Target, a post-transcriptional regulator from Priestia koreensis: MPMYEEDYKRLLPVIQSKVEEFKLFGYGHVEFEEIWSFLCNKKWKKEKAVPPLYQAVNDVLSTKISDVMNYMTMESFKSSASTKMSDLGDLSDLFS

Starting design, a 63-residue minibinder: SPEERLRERKKEVVMAQVEKKREELLKEANKHAGSEGGLDEALKVALKINKNLHEEAAKKLAQ

Backbone model:
Amino acid sequence: MPMYEEDYKRLLPVIQSKVEEFKLFGYGHVEFEEIWSFLCNKKWKKEKAVPPLYQAVNDVLSTKISDVMNYMTMESFKSSASTKMSDLGDLSDLFS
Amino acid sequence: SPEERLRERKKEVVMAQVEKKREELLKEANKHAGSEGGLDEALKVALKINKNLHEEAAKKLAQ
Repeated sequence: MPMYEEDYKRLLPVIQSKVEEFKLFGYGHVEFEEIWSFLCNKKWKKEKAVPPLYQAVNDVLSTKISDVMNYMTMESFKSSASTKMSDLGDLSDLFS
Repeated sequence: SPEERLRERKKEVVMAQVEKKREELLKEANKHAGSEGGLDEALKVALKINKNLHEEAAKKLAQ
């Protein structure tokens, strides 16, 4: 989407500044892509698009490590739940 | 160990200080946003604020 591409380029240095901030506090395993995924899929989910740049900058800078880590944990649970649904499907073969 | 618990608490305290101070500095910067510059200037101010906060935090963590 063209709007995301322009917003993404302008937000690059802000997101990278946040990556360095998390690294400073010992959370170097949180990478650029984790922060971007959190913003797009959790923080801005209801917006359907990236908010105005000044608000997007504030959203990036106000992102807490706990919010990103909780998001990463929830994504892991969703993957595990999807695996369980697949296992239940295999059990239906057993009943036939 | 007591020393590891103290270091972790220090990180938490310094991180919270950065978060609070950033909010205050950005709020103050927004009061002055109408004088000149545009969105690009606001971006530069935010990055400068964050860089300065990171430098201050690094010094505190090294103490």

The site is a mostly helical surface of the target. Leu53, Tyr54 and Val57 form a hydrophobic patch near Arg10 at one end, Leu24, Phe25 and Ile65 form another at the far end, and polar Ser17 and Glu21 lie between, beside Leu61. The binder covers it with two helices. All structures and outcomes here are computed predictions, with no binding measurements behind them.

## Step 1: Position 58

Ala58, on the binder's second helix, grazes the target's Leu24. What does asparagine in its place do?

Prediction: The substitution is predicted to be harmless, with no real gain. Asn58 rests more fully against Leu24, but a polar amide probably has little to offer a leucine. Alanine stays.

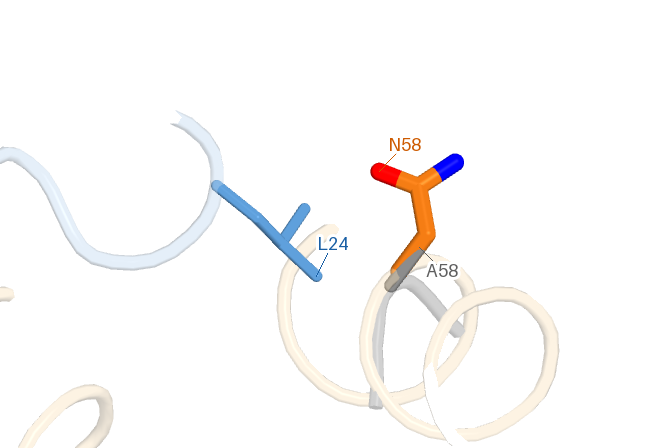
Asparagine in place of Ala58 beside the target's Leu24, with the old side chain gray, the new one orange and target residues blue. Only one of the repeated predictions is pictured each time, with dashes for its possible hydrogen bonds; the text counts only contacts that most of the models share.

## Step 2: Position 39

Leu39, early in the binder's second helix, lies against the target's Leu53 and Tyr54. How does alanine fare here?

Prediction: Alanine is predicted to be helpful and is carried forward. It touches only Leu53, while the binder's Leu43 gains contact with the target's Val14. The smaller side chain may let the helix settle closer.

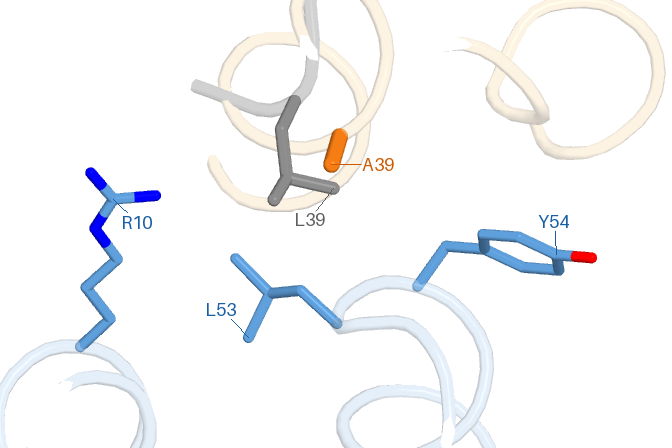
Alanine in place of Leu39, with the target's Arg10, Leu53 and Tyr54.

## Step 3: Position 50

Midway along the same helix, the binder's Asn50 hydrogen-bonds to the target's Ser17. What follows from tyrosine in its place?

Prediction: This is predicted to be very harmful, and asparagine stays. No reliable model of the complex emerges, so there are no contacts to inspect. A bulky ring may not fit the middle of the interface.

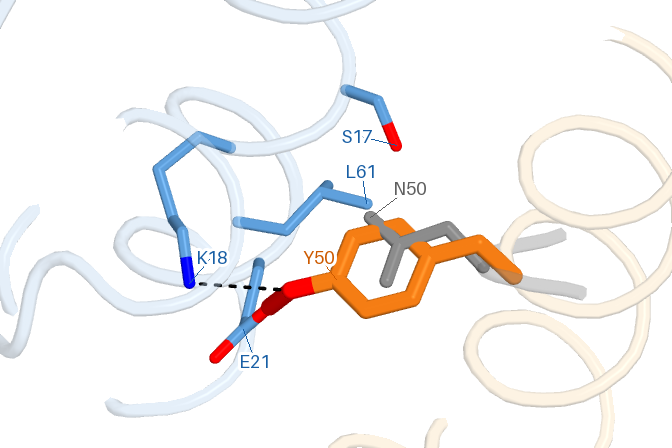
Tyrosine in place of Asn50, with the target's Ser17, Lys18, Glu21 and Leu61.

## Step 4: Position 15

Met15, on the binder's first helix, nestles against the target's Phe25 and Ile65. What happens with glutamate instead?

Prediction: Glutamate is predicted to be harmless but is not adopted. It keeps Phe25, loses Ile65 and hydrogen-bonds to the target's Tyr27, while the binder's Val18 also reaches Phe25. The gains may offset the loss.

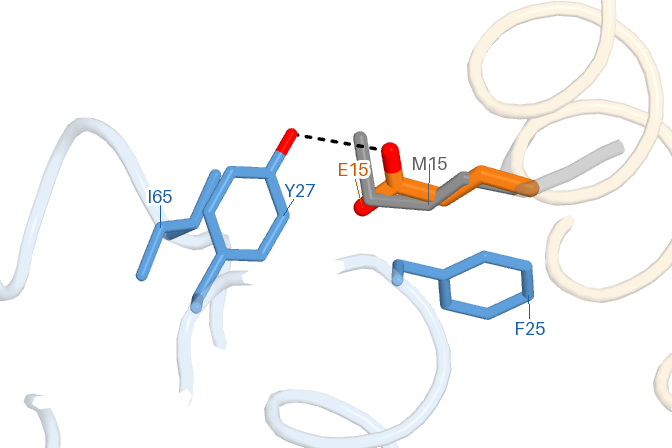
Glutamate in place of Met15, with the target's Phe25, Tyr27 and Ile65.

## Step 5: Position 40

The binder's Asp40 forms a salt bridge with the target's Arg10. Does the longer glutamate make a difference?

Prediction: The change is predicted to be neutral, so aspartate remains. The binder's Leu43 loses touch with Arg10, but the salt bridge survives, which probably explains the similar result.

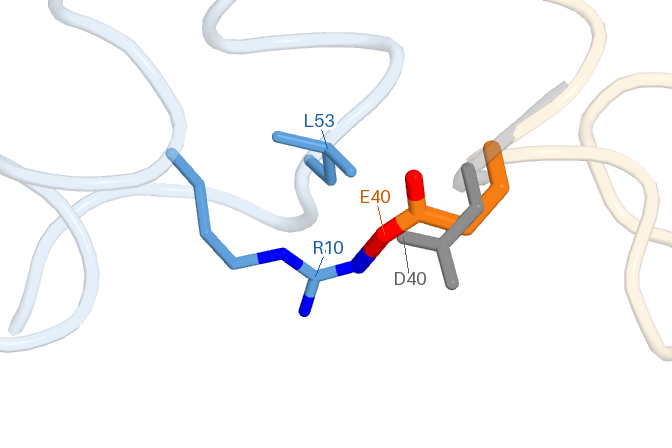
Glutamate in place of Asp40, with the target's Arg10 and Leu53.

## Step 6: Position 43

Leu43, on the binder's second helix, contacts the target's Arg10, Val14 and Val57. What does lysine do in its place?

Prediction: Lysine is predicted to be harmless, though leucine stays. Its carbon chain lies along the target's Val14, Leu53 and Val57, apparently standing in for leucine, and its amino group hydrogen-bonds to the backbone of Arg10.

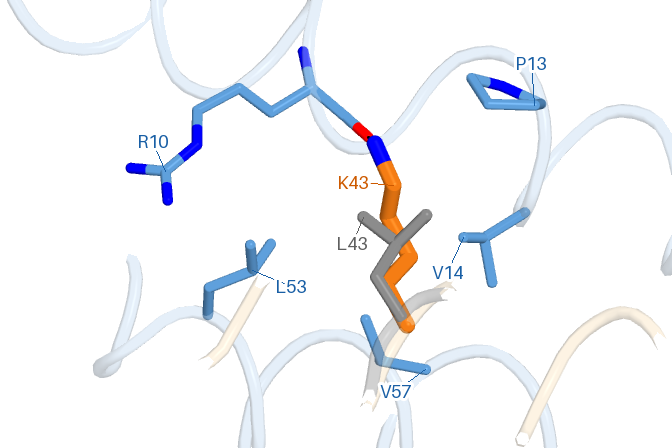
Lysine in place of Leu43, with the target's Arg10, Pro13, Val14, Leu53 and Val57.

## Step 7: Position 17

Gln17, on the binder's first helix, has no lasting contact with the target. What is the effect of glutamate here?

Prediction: A neutral result is predicted, and glutamine stays. Glu17 makes no steady contact either, so its charge probably goes unfelt at the interface.

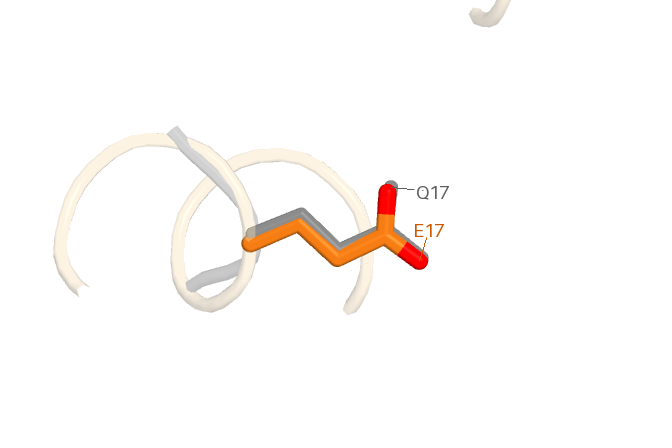
Glutamate in place of Gln17, with no target residue near enough to draw.

## Step 8: Position 43

The binder's Leu43 still sits against the target's Arg10, Val14 and Val57. How does arginine compare?

Prediction: Arginine is predicted to be harmless and is not taken up. It touches the same residues, suggesting that a long carbon stem can do this job even with a charged tip.

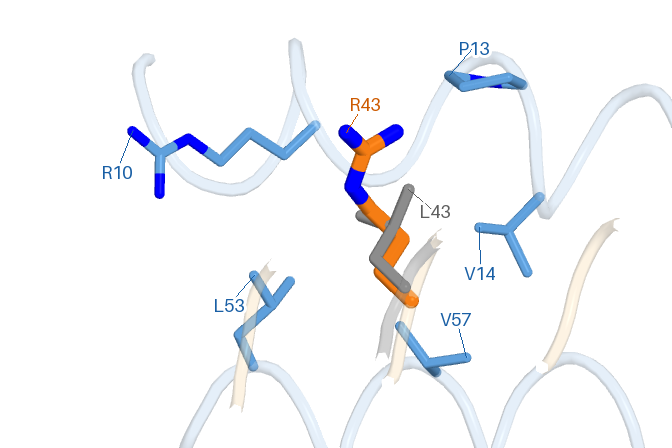
Arginine in place of Leu43, with the target's Arg10, Pro13, Val14, Leu53 and Val57.

## Step 9: Positions 22, 33, 47 and 58

The binder's Arg22 sits near the target's like-charged Lys18, forms a salt bridge with Glu21, and both touches Leu61 and hydrogen-bonds to its backbone. Ala33 touches the target's Tyr54, Leu47 its Pro13 and Val14, and Ala58, faintly, its Leu24. What comes of leucine in place of Arg22, asparagine in place of Ala33, phenylalanine in place of Leu47 and methionine in place of Ala58?

Prediction: The set is predicted to be very harmful and is dropped. The binder cannot be placed with confidence. Losing arginine's polar bonds or crowding position 47 could be responsible, but neither is isolated.

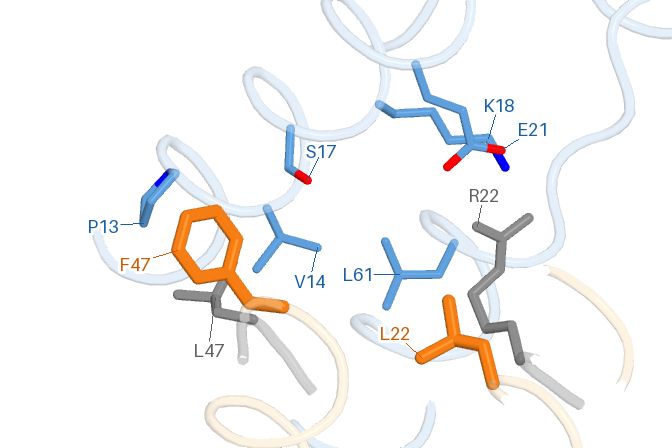
Leucine in place of Arg22 and phenylalanine in place of Leu47, overlaid near the target's Pro13, Val14, Glu21 and Leu61.

## Step 10: Positions 23, 42, 43 and 50

The binder's Glu23 has no steady partner. Ala42 skims the target's Tyr54, Leu43 meets its Arg10, Val14 and Val57, and Asn50 bonds to its Ser17. What results from alanine in place of Glu23, phenylalanine in place of Ala42, lysine in place of Leu43 and glutamine in place of Asn50?

Prediction: Together they are predicted to be helpful, and all four enter the best design so far. Phe42 covers the target's Tyr54, Val57 and Asn58. Gln50 hydrogen-bonds to its Ser17 and Glu21 and touches its Leu61. Lys43 bonds to the Arg10 backbone and keeps both valines, while Ala23 has no partner. The binder's Asn30 gains a hydrogen bond to Tyr54, and Ala39 now touches that ring. Fuller packing and extra hydrogen bonds plausibly contribute, but no single substitution can take the credit.

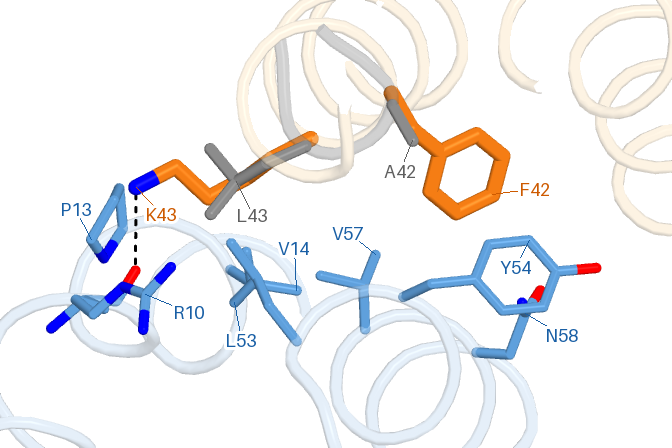
Lysine in place of Leu43 and phenylalanine in place of Ala42, with the target's Arg10, Val14, Tyr54, Val57 and Asn58.

## Step 11: Positions 15, 19, 42 and 54

The binder's Met15 touches the target's Phe25 and Ile65, Glu19 brushes its Lys64, Phe42 covers its Tyr54, Val57 and Asn58, and His54 hydrogen-bonds to its Glu21. What about tyrosine in place of Met15, aspartate in place of Glu19, tryptophan in place of Phe42 and valine in place of His54?

Prediction: This combination is predicted to be harmful and is set aside. Tyr15 adds contact with Glu21 and a hydrogen bond to the Ile65 backbone. However, Asp19 brings negative charge near Glu21, Val54 cannot hydrogen-bond to it, Trp42 misses Val57, and the binder's Gln50 lets go of the target's Ser17. These costs probably outweigh the gains.

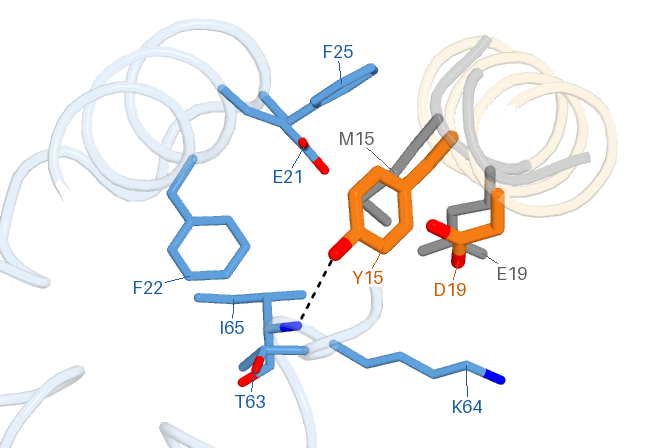
Tyrosine in place of Met15 and aspartate in place of Glu19, with the target's Glu21, Phe25, Lys64 and Ile65.

## Step 12: Position 15

In the best design so far, Met15 still contacts the target's Phe25 and Ile65. What does glutamate do in this setting?

Prediction: Here it is predicted to be very harmful, so methionine stays. The binder sits differently, with Glu15 only grazing Phe25. The Tyr27 bond of step 4 is absent, perhaps leaving nothing to repay the lost packing. The same substitution can behave differently once other positions change.

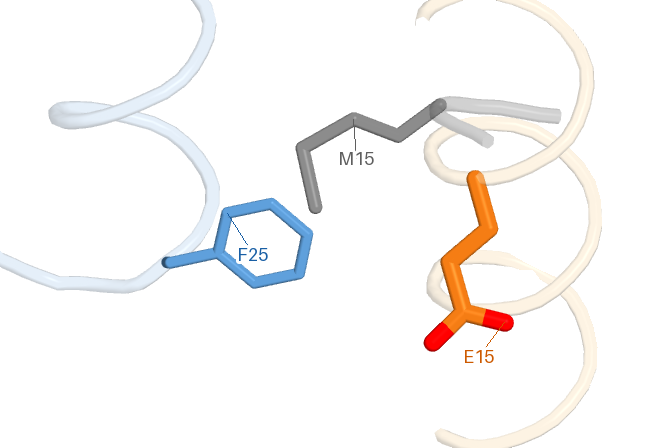
Glutamate in place of Met15, with the binders overlaid beside the target's Phe25.

## Step 13: Position 26

Leu26, on the binder's first helix, leans on the target's Leu61. How does its isomer isoleucine fare?

Prediction: Isoleucine is predicted to be harmless, and leucine is retained. Ile26 only brushes the target's Asn58 and Leu61, while the binder's His54 gains contact with the target's Ser17, possibly compensating.

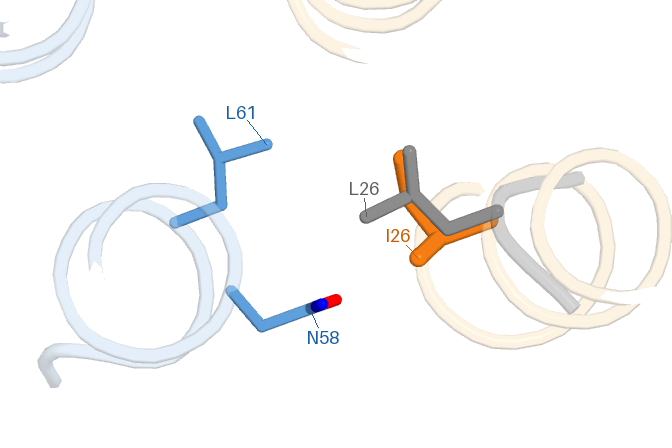
Isoleucine in place of Leu26, with the target's Asn58 and Leu61.

## Step 14: Position 40

The binder's Asp40 still pairs with the target's Arg10, now with Phe42 and Lys43 nearby. What does glutamate in its place do?

Prediction: The substitution is predicted to be very harmful and is discarded. The binder takes up another position, and Glu40 has no steady partner. Losing the salt bridge may matter, but the contacts do not explain why it survived in step 5 and not here.

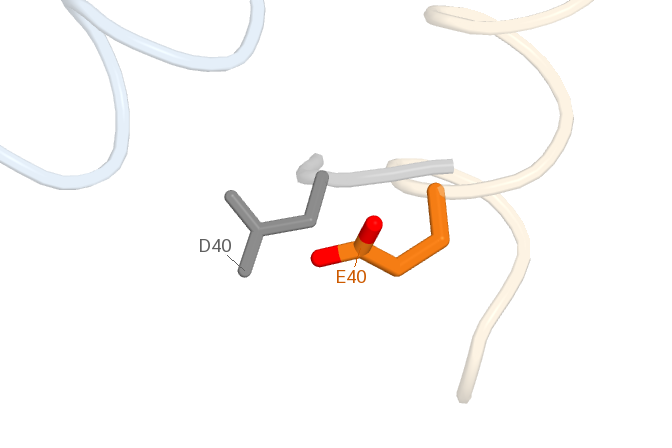
Glutamate in place of Asp40, with the binders overlaid and no target residue near enough to draw.

## Step 15: Positions 9, 39, 43 and 50

The binder's Arg9 has no steady contact. Ala39 touches the target's Leu53 and Tyr54, Lys43 its Arg10 backbone, Val14 and Val57, and Gln50 its Ser17, Glu21 and Leu61. What happens with isoleucine in place of both Arg9 and Gln50, and leucine in place of both Ala39 and Lys43?

Prediction: The group is predicted to be very harmful and is not kept. Ile9 finds no partner and Leu39 no new one. Leu43 loses the backbone bond and Val14, Ile50 retains only Leu61, and Phe42 slips off the target's Asn58. The missing hydrogen bonds are a plausible cause, though the effects cannot be separated.

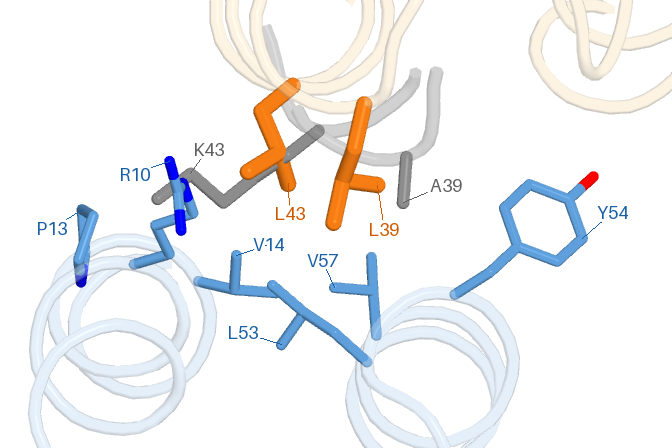
Leucine in place of Lys43 and Ala39, with the target's Arg10, Val14, Leu53, Tyr54 and Val57.

## Step 16: Position 22

Arg22, on the binder's first helix, bonds to the target's Glu21 and Leu61 backbone while lying near its positive Lys18. What does uncharged isoleucine do here?

Prediction: Isoleucine is predicted to be very harmful, and arginine stays. Ile22 merely touches Leu61, and the binder's Asn30, Phe42 and Gln50 each lose some packing. Arginine's bonds appear to be worth far more than any repulsion from Lys18 costs.

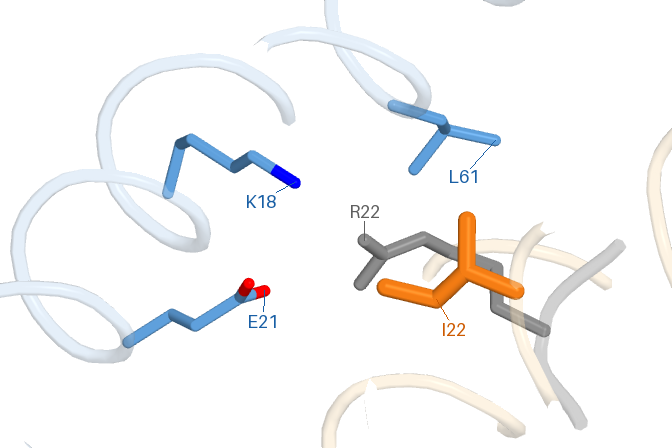
Isoleucine in place of Arg22, with the target's Lys18, Glu21 and Leu61.

## Step 17: Position 50

The binder's Gln50 hydrogen-bonds to the target's Ser17 and Glu21 and touches its Leu61. How does arginine fare in its place?

Prediction: It is predicted to be very harmful, so glutamine remains. Arg50 reaches the target's Gln16 and Ser17 and forms a salt bridge with its Glu20, but the binder slides, separating Arg22 from Glu21 and Met15 from Ile65. Like tyrosine, arginine may be too large here.

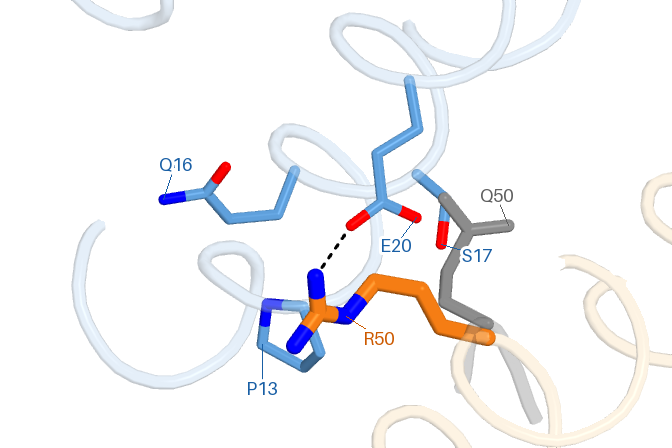
Arginine in place of Gln50, with the binders overlaid near the target's Pro13, Gln16, Ser17 and Glu20.

## Step 18: Positions 11, 15, 42 and 58

The binder's Lys11 touches the target's Phe25, Met15 its Phe25 and Ile65, Phe42 its Tyr54, Val57 and Asn58, and Ala58, lightly, its Leu24. What follows from leucine in place of Lys11, isoleucine in place of both Met15 and Phe42, and lysine in place of Ala58?

Prediction: These substitutions are predicted to be harmful and are left out. Leu11 keeps Phe25 and Lys58 rests on Leu24, but Ile15 misses Ile65 and Ile42 holds only Tyr54. The binder's Val14 leaves Phe25, and its Asn30 trades Tyr54 for the target's Asn58. Thinner coverage of both hydrophobic patches is a likely cause.

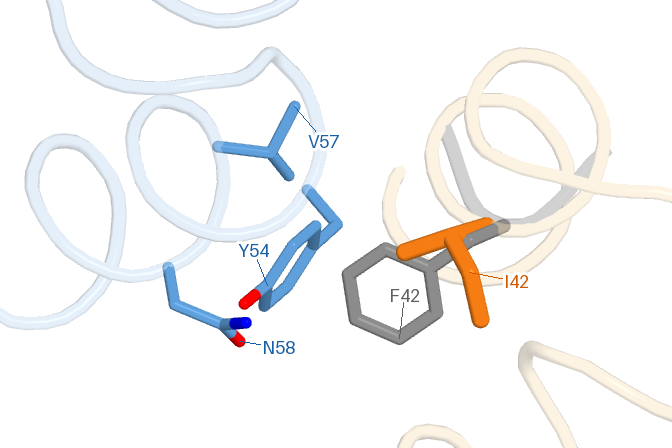
Isoleucine in place of Phe42, with the target's Tyr54, Val57 and Asn58.

## What the target wants

The best design overall comes from step 10: SPEERLRERKKEVVMAQVEKKRAELLKEANKHAGSEGGADEFKKVALKIQKNLHEEAAKKLAQ

It carries Ala23, Ala39, Phe42, Lys43 and Gln50 and is predicted to improve on the start, with a confidently modelled interface.

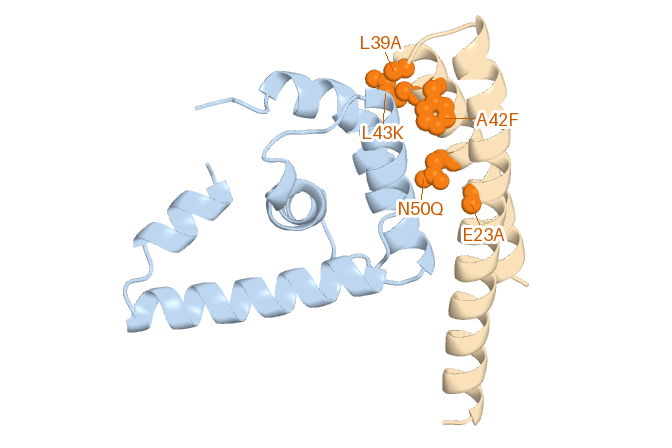
The final complex, with the target pale blue, the binder pale orange and side chains that differ from the start as orange spheres.

In the middle of the site, the predictions favor polar partners for the target's Glu21 and Ser17: arginine at binder position 22, a modest amide at 50 and histidine at 54. The evidence for histidine, like that for phenylalanine at 42, comes only from combined substitutions.

Around the target's Leu53, Tyr54 and Val57, they favor a small residue at 39, phenylalanine at 42 and a long carbon stem at 43, charged or not. Aspartate at 40 pairs with the target's Arg10, and leucine at 47 covers its Pro13 and Val14. At the far end, methionine at 15 spans the target's Phe25 and Ile65, while the binder's Lys11, Val14, Val18, Ala57 and Leu61 help enclose Phe25.

The predictions argue against bulky side chains at 50 and against exchanging the central polar bonds for hydrophobic contact. They also caution against glutamate at 15 or 40, each tolerated in an earlier design but very harmful in the final one.